Substitutions in an antibody Fv against an Acidobacteriota DUF1844 protein

Target, a DUF1844 domain-containing protein (possibly just one domain of it): MFDRQQAESAGPTPASTATSESPSNSASRAGSAEAPTFIGFVAGLVHSAATYLGLAPNPASGKTEVDLKAAQQMIEILSMLERKTKGNLTPEEERFLQNSLTDLRLTYVRVATSQR

Starting Fv, heavy chain (HC) and light chain (LC): VH: EVQLQESGPSLVKPSQTLSLTCSVTGDSVTSGLWSWIRKFPGNKLEYMGYIFLADIINYHPSLKSRISITRDTSKNQHYLQLSSVTTEDTATYYCANLLRDYWGEGTLVTVSA VL: DIVLTQSPATLSVTPGDSVSLSCRASQSVYRDLHWYQQKSHESPRLLIKYASTLQSGIPSRFSGSGSGTDFTLSINSVETEDFGMYFCQQFTKGQITFGGGTKLEIK

Numbering runs sequentially along each chain, not by an antibody scheme, and residues without an HC or LC label belong to the target. All structures and binding effects described here were computed, not measured.

The site was mostly helical. The HC loops covered V46, H47 and the stretch around N99 and D103, while the LC loops met R110, T113 and S114 farther along. A target loop carrying G54 and L55 lay within reach of both chains.

1. Applied to the starting design, HC A54->V + HC I56->L + LC K93->D was predicted to be detrimental to binding. HC V54 touched F96 instead of V46, HC L56 added L55 to its H47 contact, and LC D93 stayed against T64. The Fv settled differently, bringing LC F91 to L55 but parting HC L99 from D103. The extra hydrophobic contacts may have come at the expense of overall fit, and the starting design was kept.

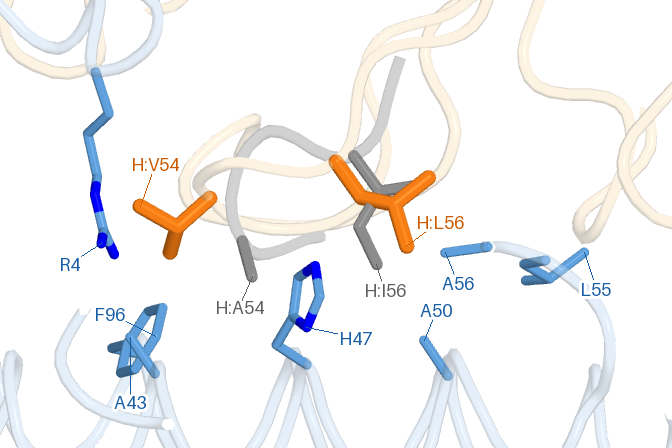
HC I56->L and HC A54->V near A43, H47, L55 and F96, with old side chains in gray, new ones in orange and target residues in blue. In every panel, a dashed line is a polar contact in that particular model; the description keeps to bonds found in a majority of the models.

2. My read on LC Y50->W was a probable loss in affinity. Tryptophan lay against R110 and T113, as tyrosine had. Nearby, LC R31 lost its backbone hydrogen bond with S114 and its contacts with S114 and R116, while LC Y30 moved against S114. The larger ring apparently disturbed the neighboring loop without finding a new partner.

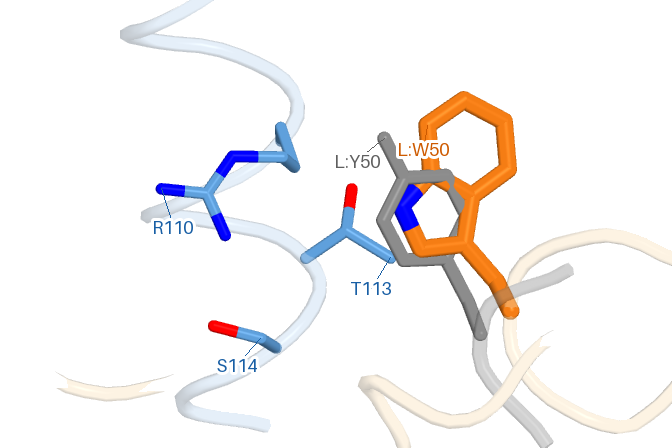
LC Y50->W beside R110, T113 and S114.

3. With LC Y50->D in place, predicted binding fell. An acid near R110 might seem attractive, but aspartate formed no salt bridge and touched only T113. LC R31 again lost R116. Tyrosine probably suited this spot because its ring could lie along the arginine, which the short aspartate did not reach.

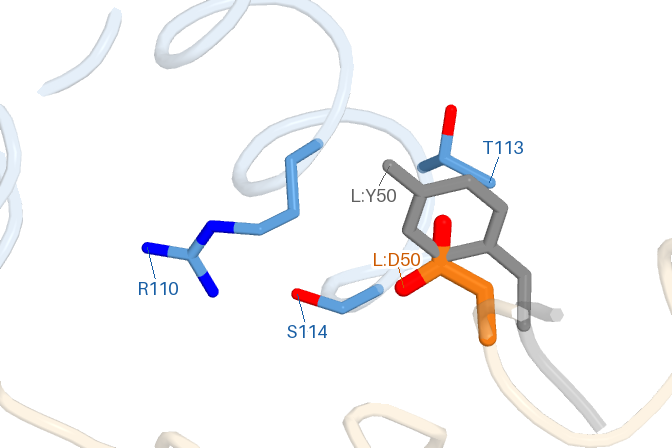
LC Y50->D with R110, T113 and S114.

4. The combination HC L33->I + HC I56->K + LC D32->W was predicted to be severely detrimental. The mutant could not be placed reliably on the target, so its contacts were unknown. Previously, HC L33 had grazed L55, HC I56 had rested on H47, and LC D32 had formed a salt bridge with R110. Replacing that acid with a bulky ring was a plausible cause, though the other substitutions could have contributed.

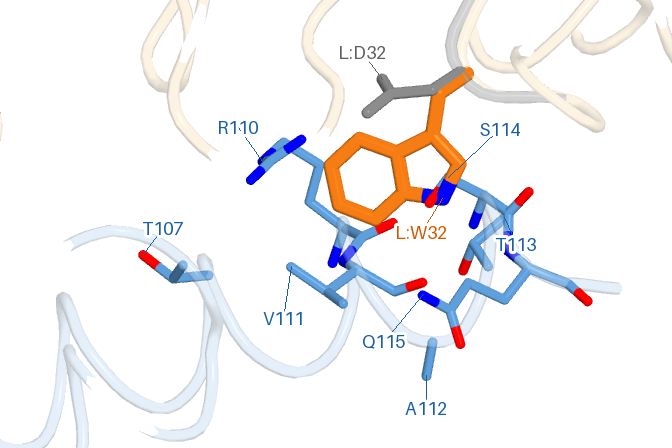
LC D32->W near R110, T113 and S114, with the mutant laid onto the earlier design's pose.

5. For HC S31->A, my read was probably no real difference in affinity. Alanine kept the contact with N99. HC T30 lost its hydrogen bond to N99, and HC I56 picked up A56. The serine hydroxyl therefore seemed dispensable, but its removal brought no advantage and was not carried forward.

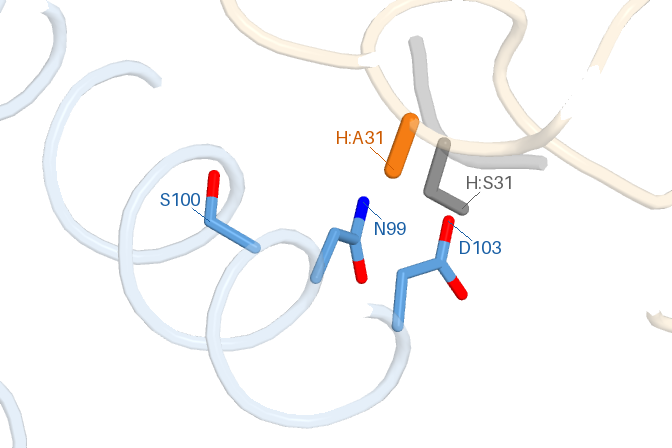
HC S31->A near N99, S100 and D103.

6. Once HC S28->T + HC F52->Y + HC A54->N was introduced, modelled binding dropped. HC Y52 touched A50 and L55 and hydrogen-bonded to T107 and the D103 backbone. HC N54 gave up V46 and only brushed F96, while HC T28 remained at the fringe of N99. Burying polar groups has a cost that new hydrogen bonds do not always repay, and asparagine may have been ill-suited to a greasy patch. Neither explanation was tested alone.

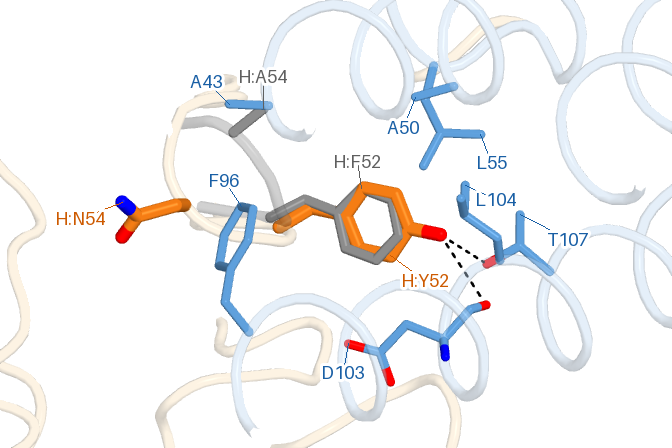
HC F52->Y and HC A54->N among A50, L55, F96, D103 and T107.

7. On this binder, LC F91->M was expected to weaken binding. Methionine still touched R110, but the backbone hydrogen bond from this position to R110 disappeared. A flexible chain may have supported the arginine less well than a flat, rigid ring. The starting design remained the best design so far.

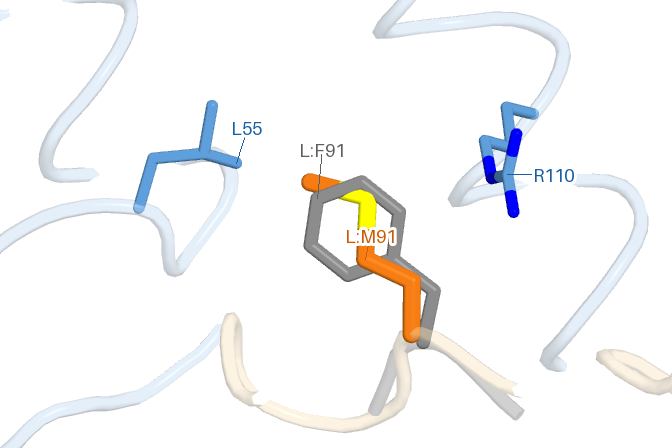
LC F91->M beside L55 and R110.

8. My read on HC Y50->W was a probable gain in affinity. Tyrosine had scarcely reached L55, whereas tryptophan sat against it, and LC F91 now touched L55 too. The broader ring likely filled spare room and helped bury this leucine between the two chains. This mutant became the best design so far and the basis for what followed.

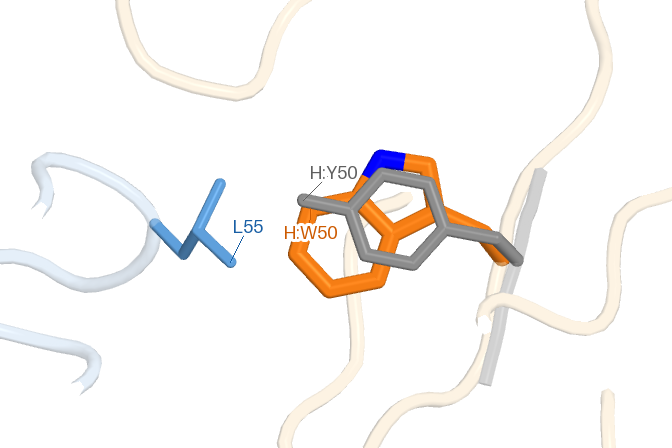
HC Y50->W next to L55.

9. With HC L53->I + LC R31->Q + LC F91->V in place, predicted binding fell sharply. HC I53 kept V46 and S100 but lost D103 and L104, suggesting that leucine's shape mattered beyond its hydrophobicity. LC Q31 left S114 and R116 and just skimmed T113, and LC V91 made no lasting contact. The LC D32 salt bridge to R110 and the LC G94 backbone bond with G54 also vanished. Damage was too widespread to assign to one substitution.

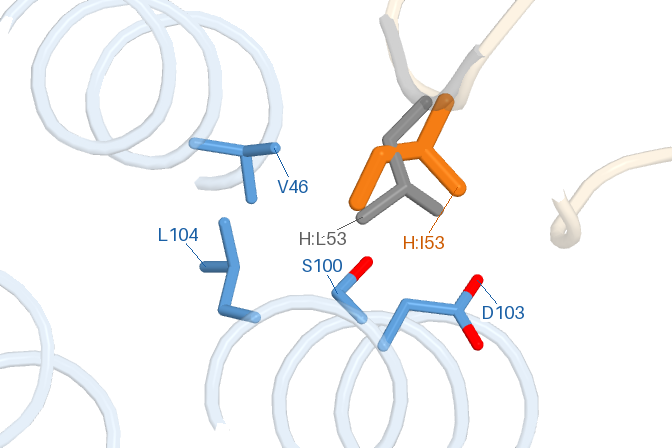
HC L53->I among V46, S100, D103 and L104.

10. Applied to the best design so far, HC S28->R + LC R31->N + LC F91->Y was predicted to be strongly detrimental. HC R28 came up against R95, where the like charges probably repelled. LC N31 touched T113 but lacked the former backbone bond with S114, and LC Y91 kept R110 while losing L55. HC L53 also lost D103. Gains elsewhere, such as HC A54 meeting H47, evidently did not compensate.

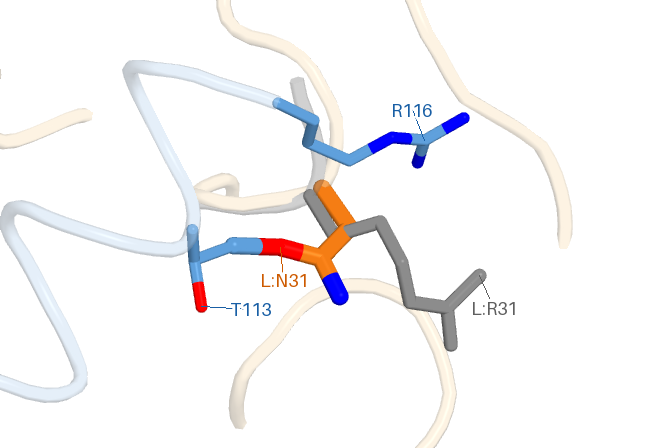
LC R31->N near T113 and R116, with the old binder laid onto the new pose.

11. I read HC T30->V + HC F52->L + HC L99->D as a probable large loss in affinity. HC V30 exchanged a hydrogen bond to N99 for contact with F96. HC L52 lost D103 and nearly lost L55. HC D99 abandoned D103 and L106 and hardly reached R110. The Fv moved, and LC R31 lost its close contact with S114 and R116. Thinning the hydrophobic center while adding an acid near D103 could account for this.

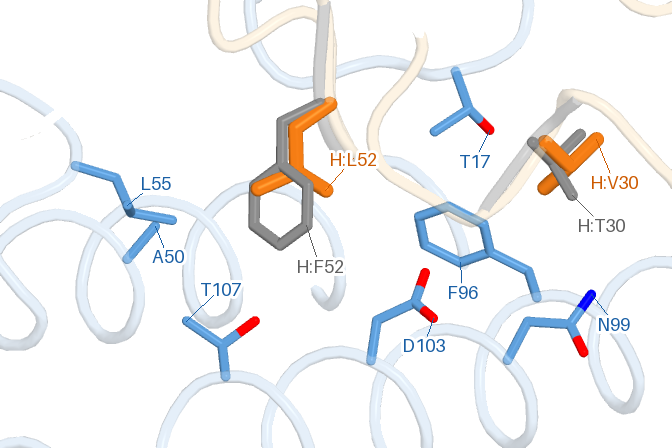
HC F52->L and HC T30->V near L55, F96, N99 and D103.

12. With HC S31->Y, computed binding fell steeply. Locally the tyrosine looked productive, touching F96 and N99 and hydrogen-bonding to the latter. However, the Fv was repositioned: HC L53 lost D103, HC A54 moved from A43 to H47, and HC T30 traded its N99 bond for F96. Since alanine had been tolerated here, the ring's bulk was the likely problem.

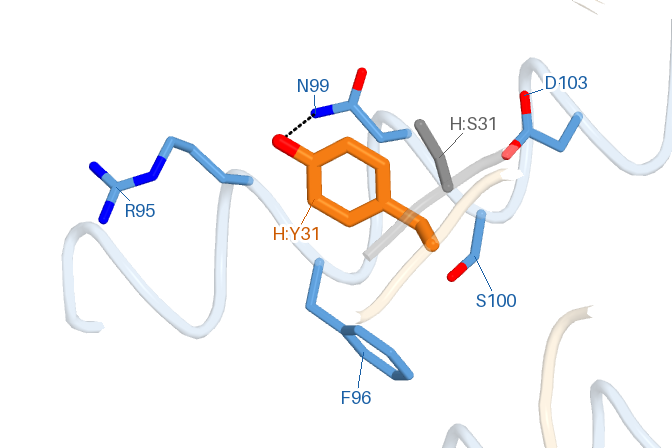
HC S31->Y near F96, N99 and D103.

13. LC F91->L was predicted to be detrimental to binding. Leucine held on to R110 but no longer reached L55, and a new contact between LC H34 and R110 did not make up the difference. Together with the methionine mutant, this suggested that hydrophobicity alone could not replace the phenyl ring.

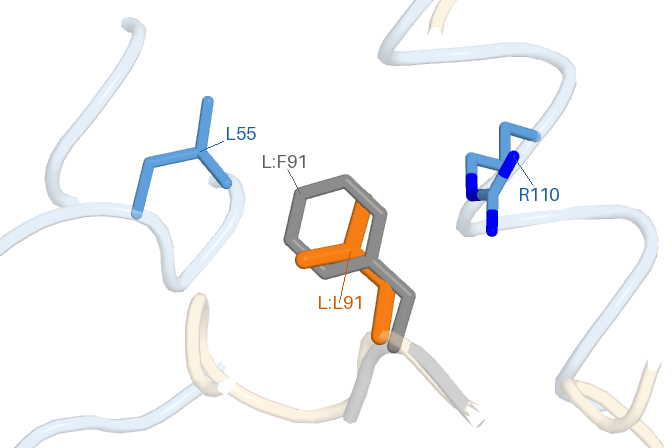
LC F91->L with L55 and R110.

14. My read on LC Y30->G + LC R31->Q + LC D32->E was probably a gain in affinity. LC Y30 had only grazed the target, but glycine took over the backbone hydrogen bond with S114, while LC Q31 bonded backbone to backbone with T113. LC E32 kept the R110 salt bridge and lay along R110, T113 and S114. As the Fv resettled, the HC L98 backbone also bonded to R110, although the bonds from HC T30 to N99 and LC G94 to G54 were lost. Glycine's flexibility and glutamate's reach may have let the loop fit the helix end more closely. All three substitutions were carried forward, with the credit shared.

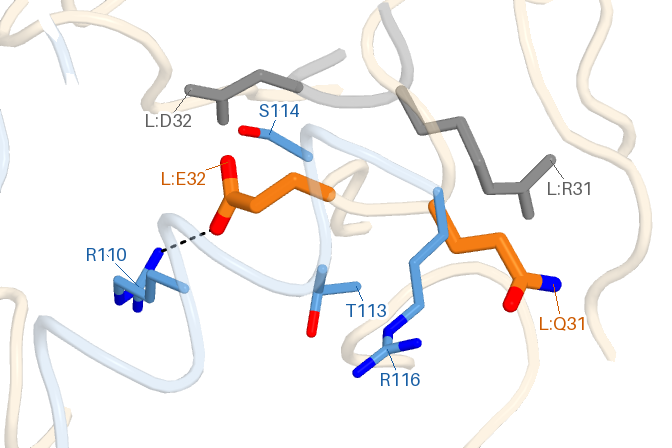
LC D32->E and LC R31->Q near R110, T113, S114 and R116.

15. With HC L53->G + HC R100->G + LC E32->D in place, predicted binding fell drastically, and no dependable model of the complex emerged. The glycines removed the leucine that had nestled among V46, S100, D103 and L104, and the salt bridge from HC R100 to D103. The acid facing R110 was shortened too. Losing both HC anchors was a likely explanation, though their effects were not separated.

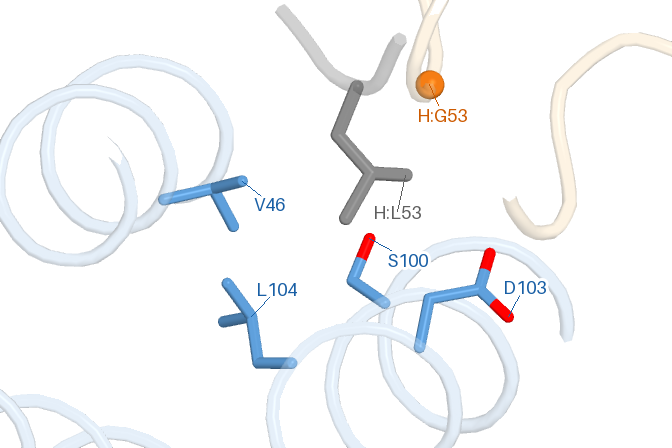
HC L53->G near V46, S100, D103 and L104, with the mutant laid onto the earlier design's pose.

16. Applied to the best design so far, HC A54->V + LC G30->Y + LC E32->D was predicted to be detrimental. HC V54 added V46 and F96 to its contacts, but HC F52 lost A50. LC Y30 touched Q115 instead of bonding with S114, and LC D32 kept the salt bridge but lost T113. The backbone bonds from LC Q31 to T113 and HC L98 to R110 also went. This fitted the idea that glycine and glutamate supported the loop's new arrangement, although the valine may have shared the blame.

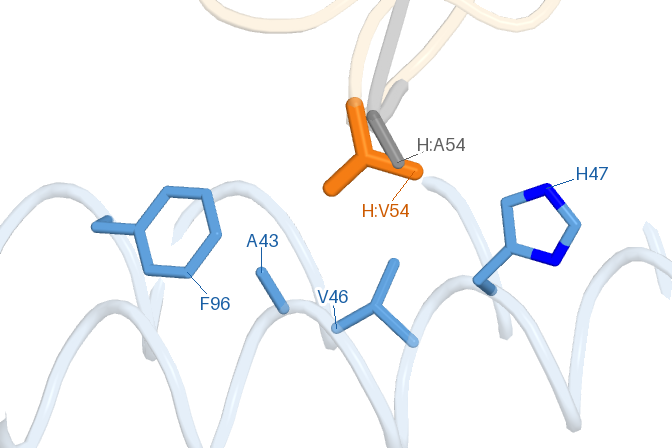
HC A54->V among A43, V46, H47 and F96, with the old binder laid onto the new pose.

The best design overall was mutant 14, carrying HC Y50->W + LC Y30->G + LC R31->Q + LC D32->E. It had a confidently modelled interface and was predicted to bind better than the starting design.

Final sequence: VH: EVQLQESGPSLVKPSQTLSLTCSVTGDSVTSGLWSWIRKFPGNKLEYMGWIFLADIINYHPSLKSRISITRDTSKNQHYLQLSSVTTEDTATYYCANLLRDYWGEGTLVTVSA VL: DIVLTQSPATLSVTPGDSVSLSCRASQSVGQELHWYQQKSHESPRLLIKYASTLQSGIPSRFSGSGSGTDFTLSINSVETEDFGMYFCQQFTKGQITFGGGTKLEIK

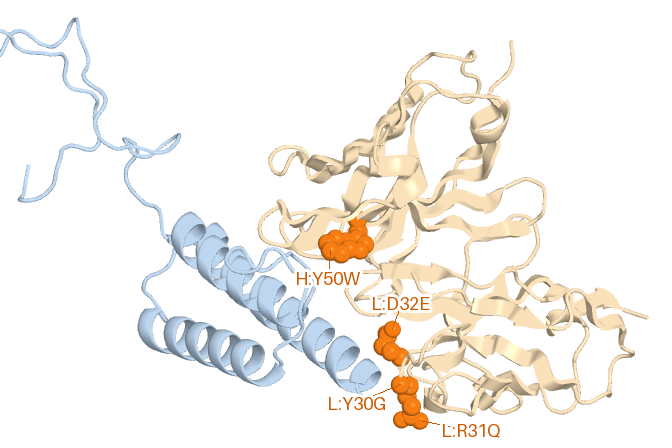
The whole final complex, with the target in pale blue, the binder in pale orange and side chains that differ from the start as orange spheres.

For this target, the predictions favored a hydrophobic center with complementary charges beside it. L55 was best covered by tryptophan at HC 50, next to HC F52, while HC L53 fitted between the helices and HC L99 met D103 and L106. D103 paired with HC R100, and R110 with an acid at LC 32, flanked by LC Y50 and LC F91. At T113 and S114, the favored arrangement was backbone hydrogen bonding from LC G30 and LC Q31, together with LC E32.

The predictions argued against bulk at HC 31, tryptophan or aspartate at LC 50, and aliphatic replacements for LC F91. With less certainty, since these changes came in combinations, they also disfavored enlarging HC A54, placing a positive charge near R95, and stripping the anchors around D103. Added contacts were a poor guide by themselves, so each needed weighing against what the rest of the interface gave up.